Reshaping a minibinder for a heptose bisphosphate phosphatase

The starting design is a 64-residue minibinder that has no well-defined position on its target, D,D-heptose 1,7-bisphosphate phosphatase from Sphingobacteriales bacterium UPWRP_1. Every structure and outcome here is computed, not measured.

Target sequence: MSTQPVERLLQVWNVNSDWTLFLDRDGVMNVKPENDYVRTAQQLQWITGVPQSIARLNRHFKHTIVVTNQQGIGKGLMTEQDLLNLFAAMQNTLNATGAAIDAWYYCPHLAADNCLCRKPKVQMALQARTDFGDIDFKKAIMVGDSESDIEFGKRLGMKTVFIVPSLPVLPQNLPAADIICATLPLFAAAFD

Starting design: ETFTFEFDFESEADARERFVAVLEARRRGLSPREAAEEAFGESERRPFRARGTVAPEIYVFEPR

Computed backbone of the complex, before any changes:
């Protein structure tokens, strides 16, 4: 499995420790359950190798930040406190491997609510920039498994990584991302 | 198997759209050469150069 094309692109972009990594949660960090939501730590299944990969990525990015749409809250299927408890459990698992997420941002709304925070709208990233004070979106990478993640990144001028676990089998709608790869660990393997 | 394509395009947006078309043609079973011919058509000089790399689990688009 060769990561040389990714390594070359990272060099062309001049990715360094001033850069910010934005991650989607479902389908990137944990398995996305079919026709359901991850509401508790017991329901969460990490994608194999992700905690170790985040530890590696942490050494190369100034900030590693989660931005996630969580429509289950708007549907009344879970509470915001349920989500915060889940984030804390995930962070504990990450800490055990020497990894961490620096901040977790979520949108609790229904798609129909026409809010500002549901990806591909960009308010979660704008809030992160306010909170950290030093984020430059032109020095940022967005990693996600949906078209909305890629559009979110592109609207802000980020570099984009589209996760497709079924590679080499491609989905029917394929956004124009800079990098398409099967898993976050494969992307992370391009870093030392 | 890893493939690399390098072509000239009307713009970056055009290049990105056509790179996606290469990947979709490869999905349908077309060879690398056939996929490039379908996605890019005849070669003419154009102002934007880009490279695409396709490997079994990684695809990379590189503006040049």
């Amino acid at each position: 499995m060769s990561t040389q094309p990714v390594e070359r692109l990272l060099q062309v972009w001049n990715v360094n420790s001033d850069w910010t990594l934005f991650l989607d949660r479902d389908g990137v960090m944990n398995v996305k359950p079919e026709n359901d939501y991850v509401r508790t730590a017991q329901q969460l299944q990490w994608i194999t190798g992700v905690p170790q990969s985040i530890a590696r990525l942490n050494r190369h990015f100034k900030h590693t930040i989660v931005v996630t749409n969580q429509q289950g809250i708007g549907k009344g299927l879970m509470t915001e406190q349920d989500l915060l408890n889940l984030f804390a459990a995930m962070q504990n698992t990450l800490n055990a491997t020497g990894a961490a997420i620096d901040a977790w941002y979520y949108c609790p709304h229904l798609a129909a609510d026409n809010c500002l925070c549901r990806k591909p709208k960009v308010q979660m990233a704008l809030q992160a920039r306010t909170d950290f004070g030093d984020i430059d979106f032109k020095k940022a990478i967005m990693v996600g498994d949906s078209e909305s993640d890629i559009e979110f990144g592109k609207r802000l001028g980020m570099k984009t990584v589209f996760i497709v676990p079924s590679l080499p089998v491609l989905p029917q709608n394929l956004p124009a991302a800079d990098i398409i790869c099967a898993t976050l660990p494969l992307f992370a393997a391009a870093f030392d | 198997e890893t493939f690399t394509f390098e072509f000239d395009f009307e713009s970056e947006a055009d290049a990105r759209e056509r790179f996606v078309a290469v990947l979709e043609a490869r999905r349908r079973g077309l060879s690398p050469r056939e996929a490039a011919e379908e996605a890019f058509g005849e070669s003419e000089r154009r102002p934007f150069r880009a490279r695409g790399t396709v490997a079994p689990e990684i695809y990379v688009f590189e503006p040049r």

Each variant carries mutations in the binder and is compared with the parent sequence, the best design so far.

Are Leu23→Ile, Tyr59→Met and Glu62→Asp together harmful or helpful to the complex? Prediction: Harmful. These changes to the first helix and third strand leave the binder's placement uncertain, so no contact explains the loss. The parent sequence stays.

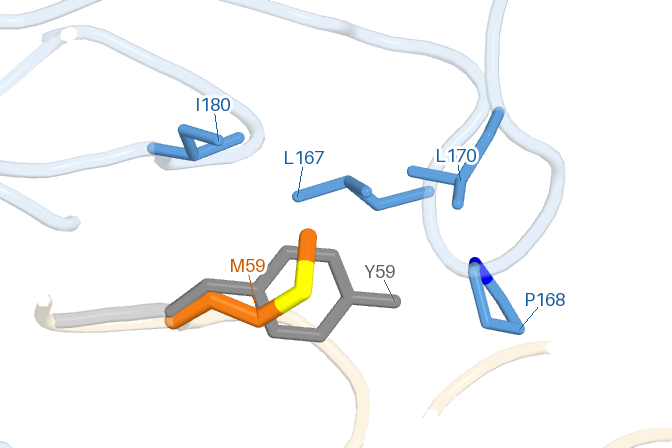
Tyr59→Met near target Leu167, Pro168, Leu170 and Ile180, with the old side chain gray, the new one orange and target residues blue. These views use one predicted model apiece and draw its polar contacts as dashes; the text counts only contacts that most of the models share.

Is the Arg16→Gln, Val20→Ala, Arg51→Met variant a gain, a loss or neutral for binding? Prediction: Loss. It removes positive charge from the first helix and second strand and trims a helix side chain, without settling on the target. It is dropped.

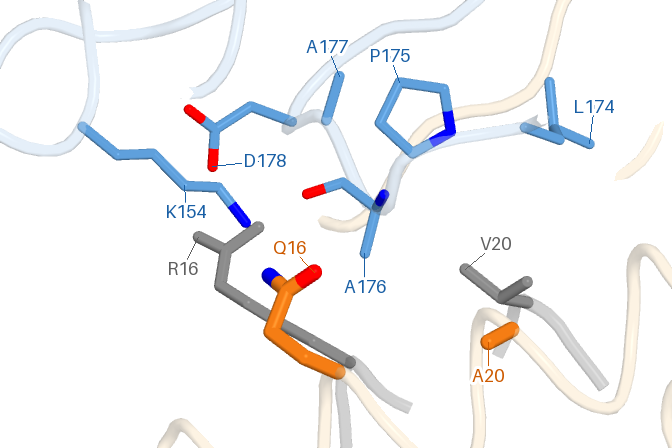
Arg16→Gln and Val20→Ala with target Lys154 and Leu174 through Asp178.

Do Arg16→Ala, Pro56→Gly and Tyr59→Glu tend to improve or spoil binding? Prediction: They tend to spoil it. Glycine can loosen a loop, and glutamate puts charge where a ring was, but with no reliable pose the cause is unknown. None is kept.

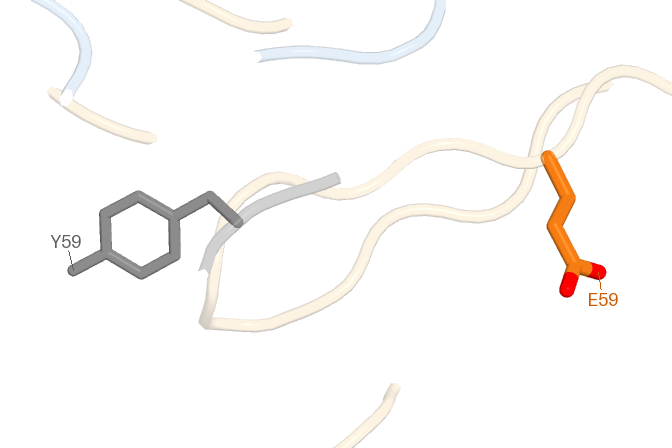
Tyr59→Glu, with the old binder overlaid on the new pose and no target residue close enough to draw.

Does the Arg51→Ser, Pro56→Phe, Ile58→Ala variant hold onto the target as well as before? Prediction: No, it holds on less well. Bulk shifts along the loop before the third strand, and the binder remains unplaced. The parent sequence stands.

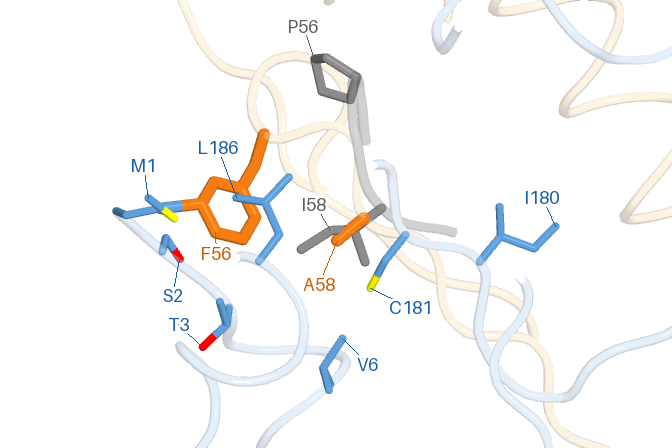
Ile58→Ala and Pro56→Phe near target Thr3, Val6, Cys181 and Leu186.

With Arg16→Phe, Val60→Ile and Glu62→Phe, is binding increased, decreased or unchanged? Prediction: Decreased. Extra hydrophobic surface on the helix and third strand yields no dependable docking, and the variant is discarded.

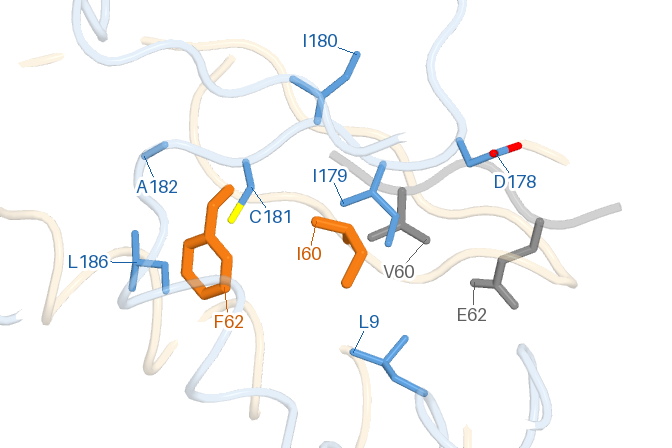
Val60→Ile and Glu62→Phe near target Leu9 and Asp178 through Ala182.

Are Arg16→Ile, Thr53→Gln and Glu57→Met harmful or helpful? Prediction: Harmful, and they are set aside. No trustworthy interface emerges. Every replacement of Arg16 so far comes with other mutations, so its share of the losses is unclear.

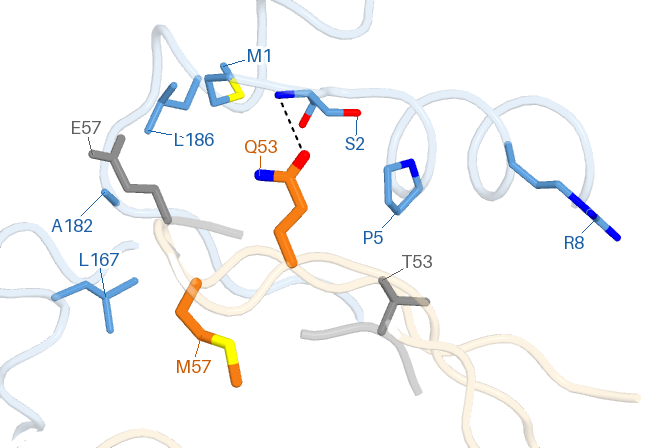
Glu57→Met and Thr53→Gln near target Met1, Pro5, Arg8 and Leu186.

Is Val20→Tyr a gain, a loss or neutral? Prediction: Loss. A large ring may fit this helix position poorly, though the pose is too uncertain to show why. Valine stays.

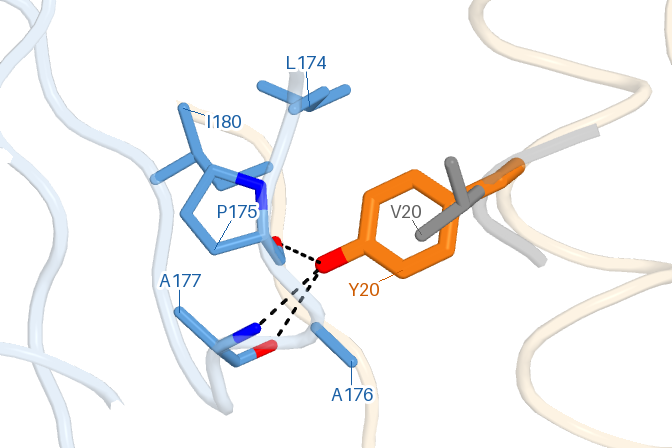
Val20→Tyr beside target Leu174 through Ala177 and Ile180.

Does Phe9→Ala tend to improve or spoil binding? Prediction: It tends to improve it, and this becomes the parent sequence. Binder Ala9, in the first strand, makes no consistent target contact, yet the binder now takes a defined position, its third strand beside the target's strand at Ile180. The effect is presumably indirect, perhaps through the binder's own packing.

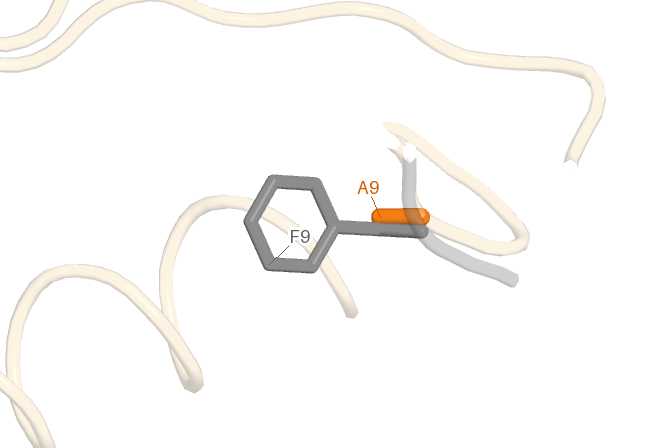
Phe9→Ala, with no target residue near enough to draw.

Does the Pro56→Asp, Ile58→Phe, Phe61→Leu variant hold on as well as before? Prediction: No, less well, and it is dropped. Residue 56 still only grazes the target, while Phe58 trades target Val6 for Ser2, Pro5 and Cys181. Leu61 loses the backbone hydrogen bond that Phe61 makes with target Asp178, and binder Glu12 approaches that same acid. Weaker strand pairing and charge repulsion are plausible causes.

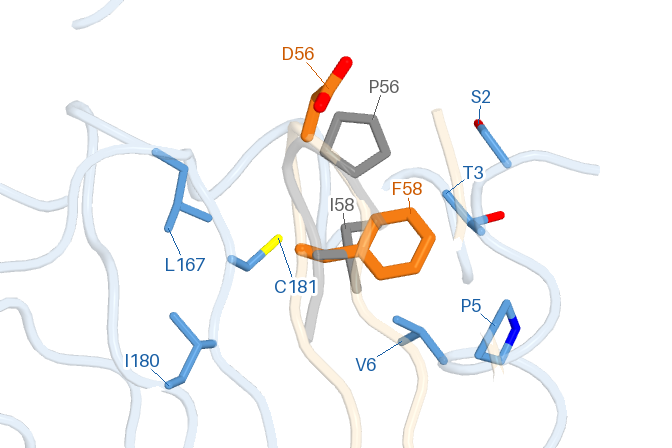
Ile58→Phe and Pro56→Asp near target Thr3, Pro5, Val6, Leu167 and Cys181.

With Arg45→Glu, Ala55→Ser and Ile58→Phe, is binding increased, decreased or unchanged? Prediction: Increased, and all are carried forward. Loop positions 45 and 55 have no lasting target contact before or after. Phe58 keeps isoleucine's packing against target Thr3 and Val6 and also reaches Cys181 and Leu186. A ring may fill this largely hydrophobic patch better, although it is not tested alone.

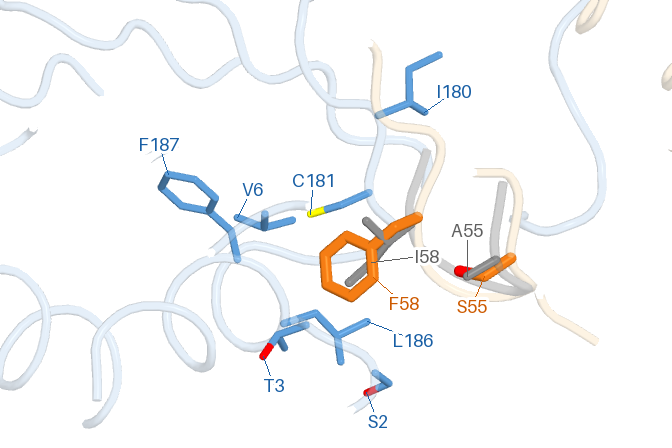
Ile58→Phe and Ala55→Ser near target Thr3, Val6, Cys181 and Leu186.

Are Glu57→Met and Tyr59→Phe harmful or helpful? Prediction: Very harmful, so the parent sequence stays. Met57 keeps its backbone bond to target Ala182 and adds packing against Met1. Phe59 still lies against target Leu167, Leu170 and Ile180, but lacks the hydroxyl that bonds to the Pro168 backbone. That lost bond may matter, as may the removal of the loop's charge at 57.

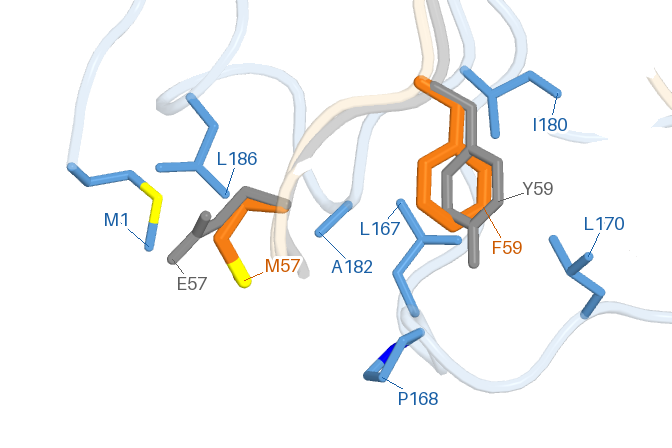
Tyr59→Phe and Glu57→Met with target Met1, Leu167, Pro168, Leu170, Ile180 and Leu186.

Is the Leu23→Lys, Phe61→Val variant a gain, a loss or neutral? Prediction: Loss, and neither mutation is kept. Lys23 presses against target Leu170, Leu174 and Ile180, which leucine only brushes, but brings charge to a hydrophobic surface. Val61, like Leu61 earlier, loses the backbone bond to target Asp178 as binder Glu12 draws near it. The repetition suggests that Phe61 helps hold the strand in place.

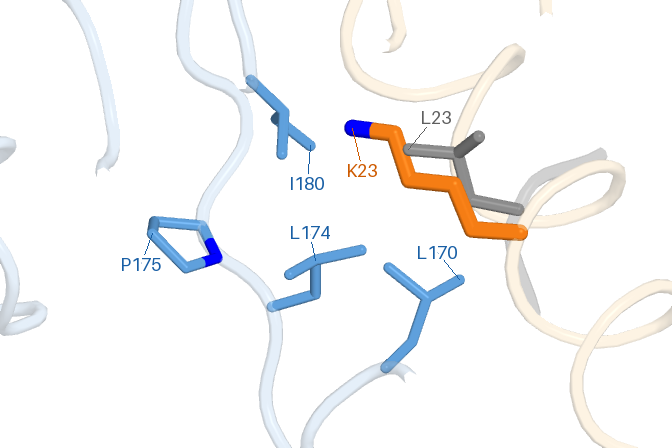
Leu23→Lys among target Leu170, Leu174, Pro175 and Ile180.

Do Val20→Ile and Ala50→Gly tend to improve or spoil binding? Prediction: They tend to improve it, and both join the parent sequence. Ile20 adds target Leu174 to valine's contact with Ala176, and binder Leu23 now rests on target Leu170 and Ile180. The helix may sit more snugly, though Gly50, in the second strand with no steady target contact, could contribute indirectly.

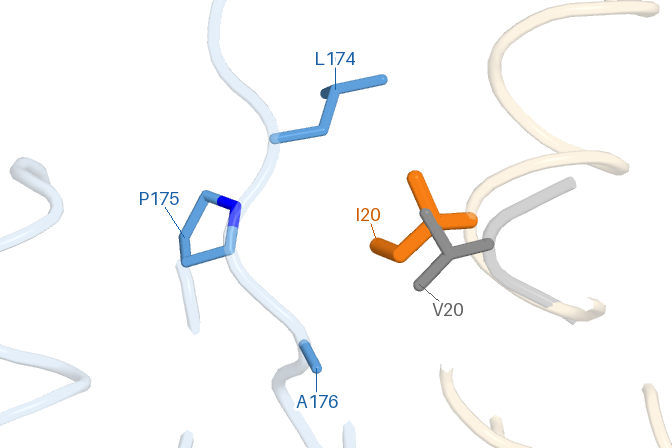
Val20→Ile beside target Leu174, Pro175 and Ala176.

Does the Ile20→Ser variant hold on as well as before? Prediction: Yes, about as well, but isoleucine is retained. Serine leaves target Leu174 and merely skims Ala176. Binder Leu23 also loses target Leu170, and binder Arg27 loses its bond to the Pro171 backbone. These contacts appear dispensable here, which cautions against crediting Ile20 for the previous gain.

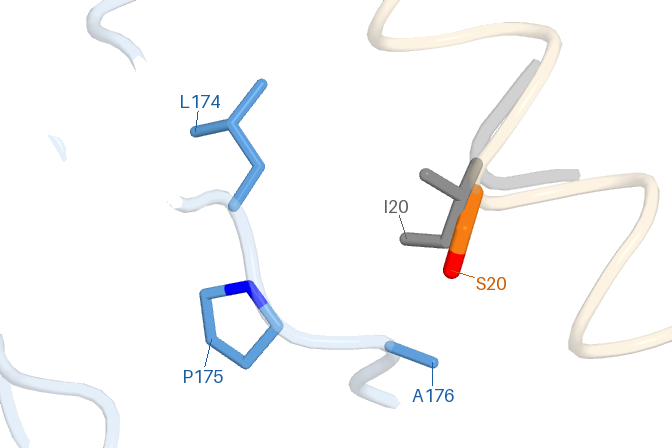
Ile20→Ser beside target Leu174, Pro175 and Ala176.

With Arg27→Tyr, is binding increased, decreased or unchanged? Prediction: Sharply decreased, so arginine stays. From the helix, arginine lies against target Leu170 and Gln172 and bonds to the Pro171 backbone, whereas tyrosine packs only against Val169. Binder Ile20 also loses target Ala176, and binder Tyr59 loses Leu170. Since the Pro171 bond goes cheaply in the previous variant, this wider disturbance by a rigid ring is the likelier cause.

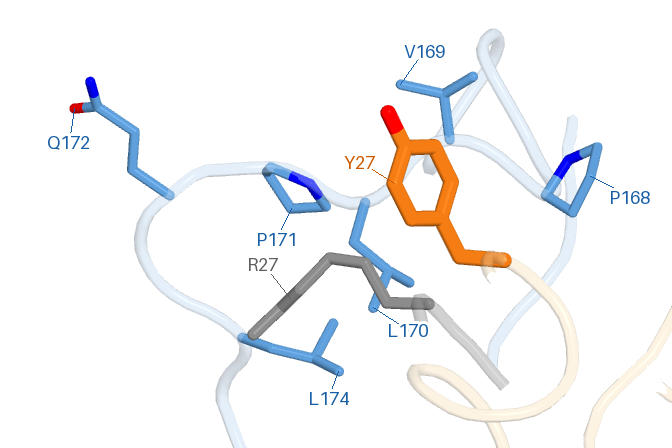
Arg27→Tyr beside target Pro168 through Gln172 and Leu174.

Are Arg27→Lys, Pro56→Asp and Glu62→Ser harmful or helpful? Prediction: Helpful, and all are kept. Lys27 lays its chain against target Leu170 and Leu174 and bonds to the backbone of Pro171 and Gln172, a good match for a flexible donor. Asp56 packs against target Pro168, which proline hardly reaches. Ser62 gives up a salt bridge with target Arg8 and packing against Leu9. The gains apparently outweigh this, but the credit cannot be divided.

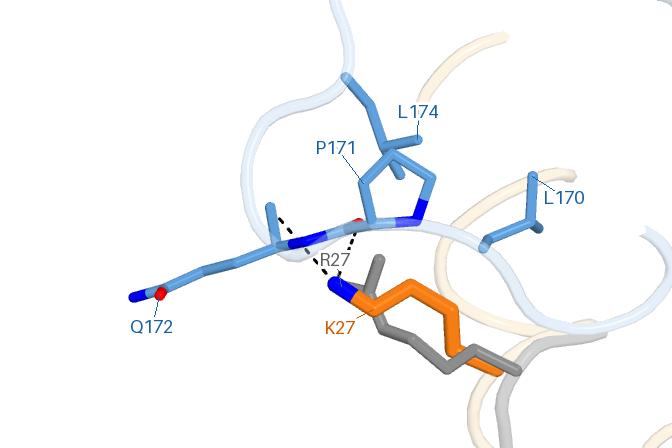
Arg27→Lys with target Leu170, Pro171, Gln172 and Leu174.

This last variant is the best overall, predicted to bind far better than the start and with a confidently modelled interface. It carries Phe9→Ala, Val20→Ile, Arg27→Lys, Arg45→Glu, Ala50→Gly, Ala55→Ser, Pro56→Asp, Ile58→Phe and Glu62→Ser.

Final design: ETFTFEFDAESEADARERFIAVLEARKRGLSPREAAEEAFGESEERPFRGRGTVSDEFYVFSPR

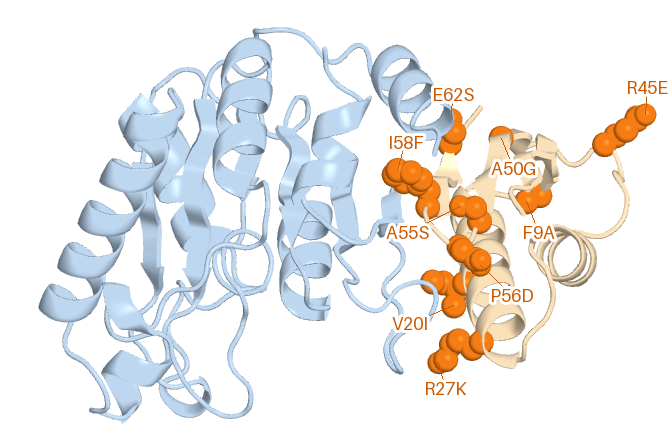
The whole final complex, target pale blue and binder pale orange, with side chains that differ from the start as orange spheres.

What does this target want from a binder? The predictions favor a strand that pairs with its own, through backbone bonds from binder Tyr59 to target Ile180 and from binder Phe61 to target Asp178. Hydrophobic side chains flank that pairing: binder Phe58 against target Thr3, Val6 and Cys181, Val60 against Pro5 and Leu9, and Tyr59 against Leu170 and Ile180. Tyrosine is the safer choice at 59, although its bond to Pro168 is not seen in the final model.

On the binder's helix, the predictions favor a long, flexible, positive side chain at 27 for the target's Pro171–Gln172 backbone. Leu23 covers target Leu170, Leu174 and Ile180, and Arg16 forms a salt bridge with target Asp178. Position 20 accepts isoleucine or serine, and away from the interface, alanine is preferred to phenylalanine at 9.

The predictions argue against tyrosine at 27 and, in the starting design, at 20. Less certainly, since these changes never come alone, they disfavor smaller side chains at 61, lysine at 23, Met57 combined with Phe59, and an acid brought close to target Asp178.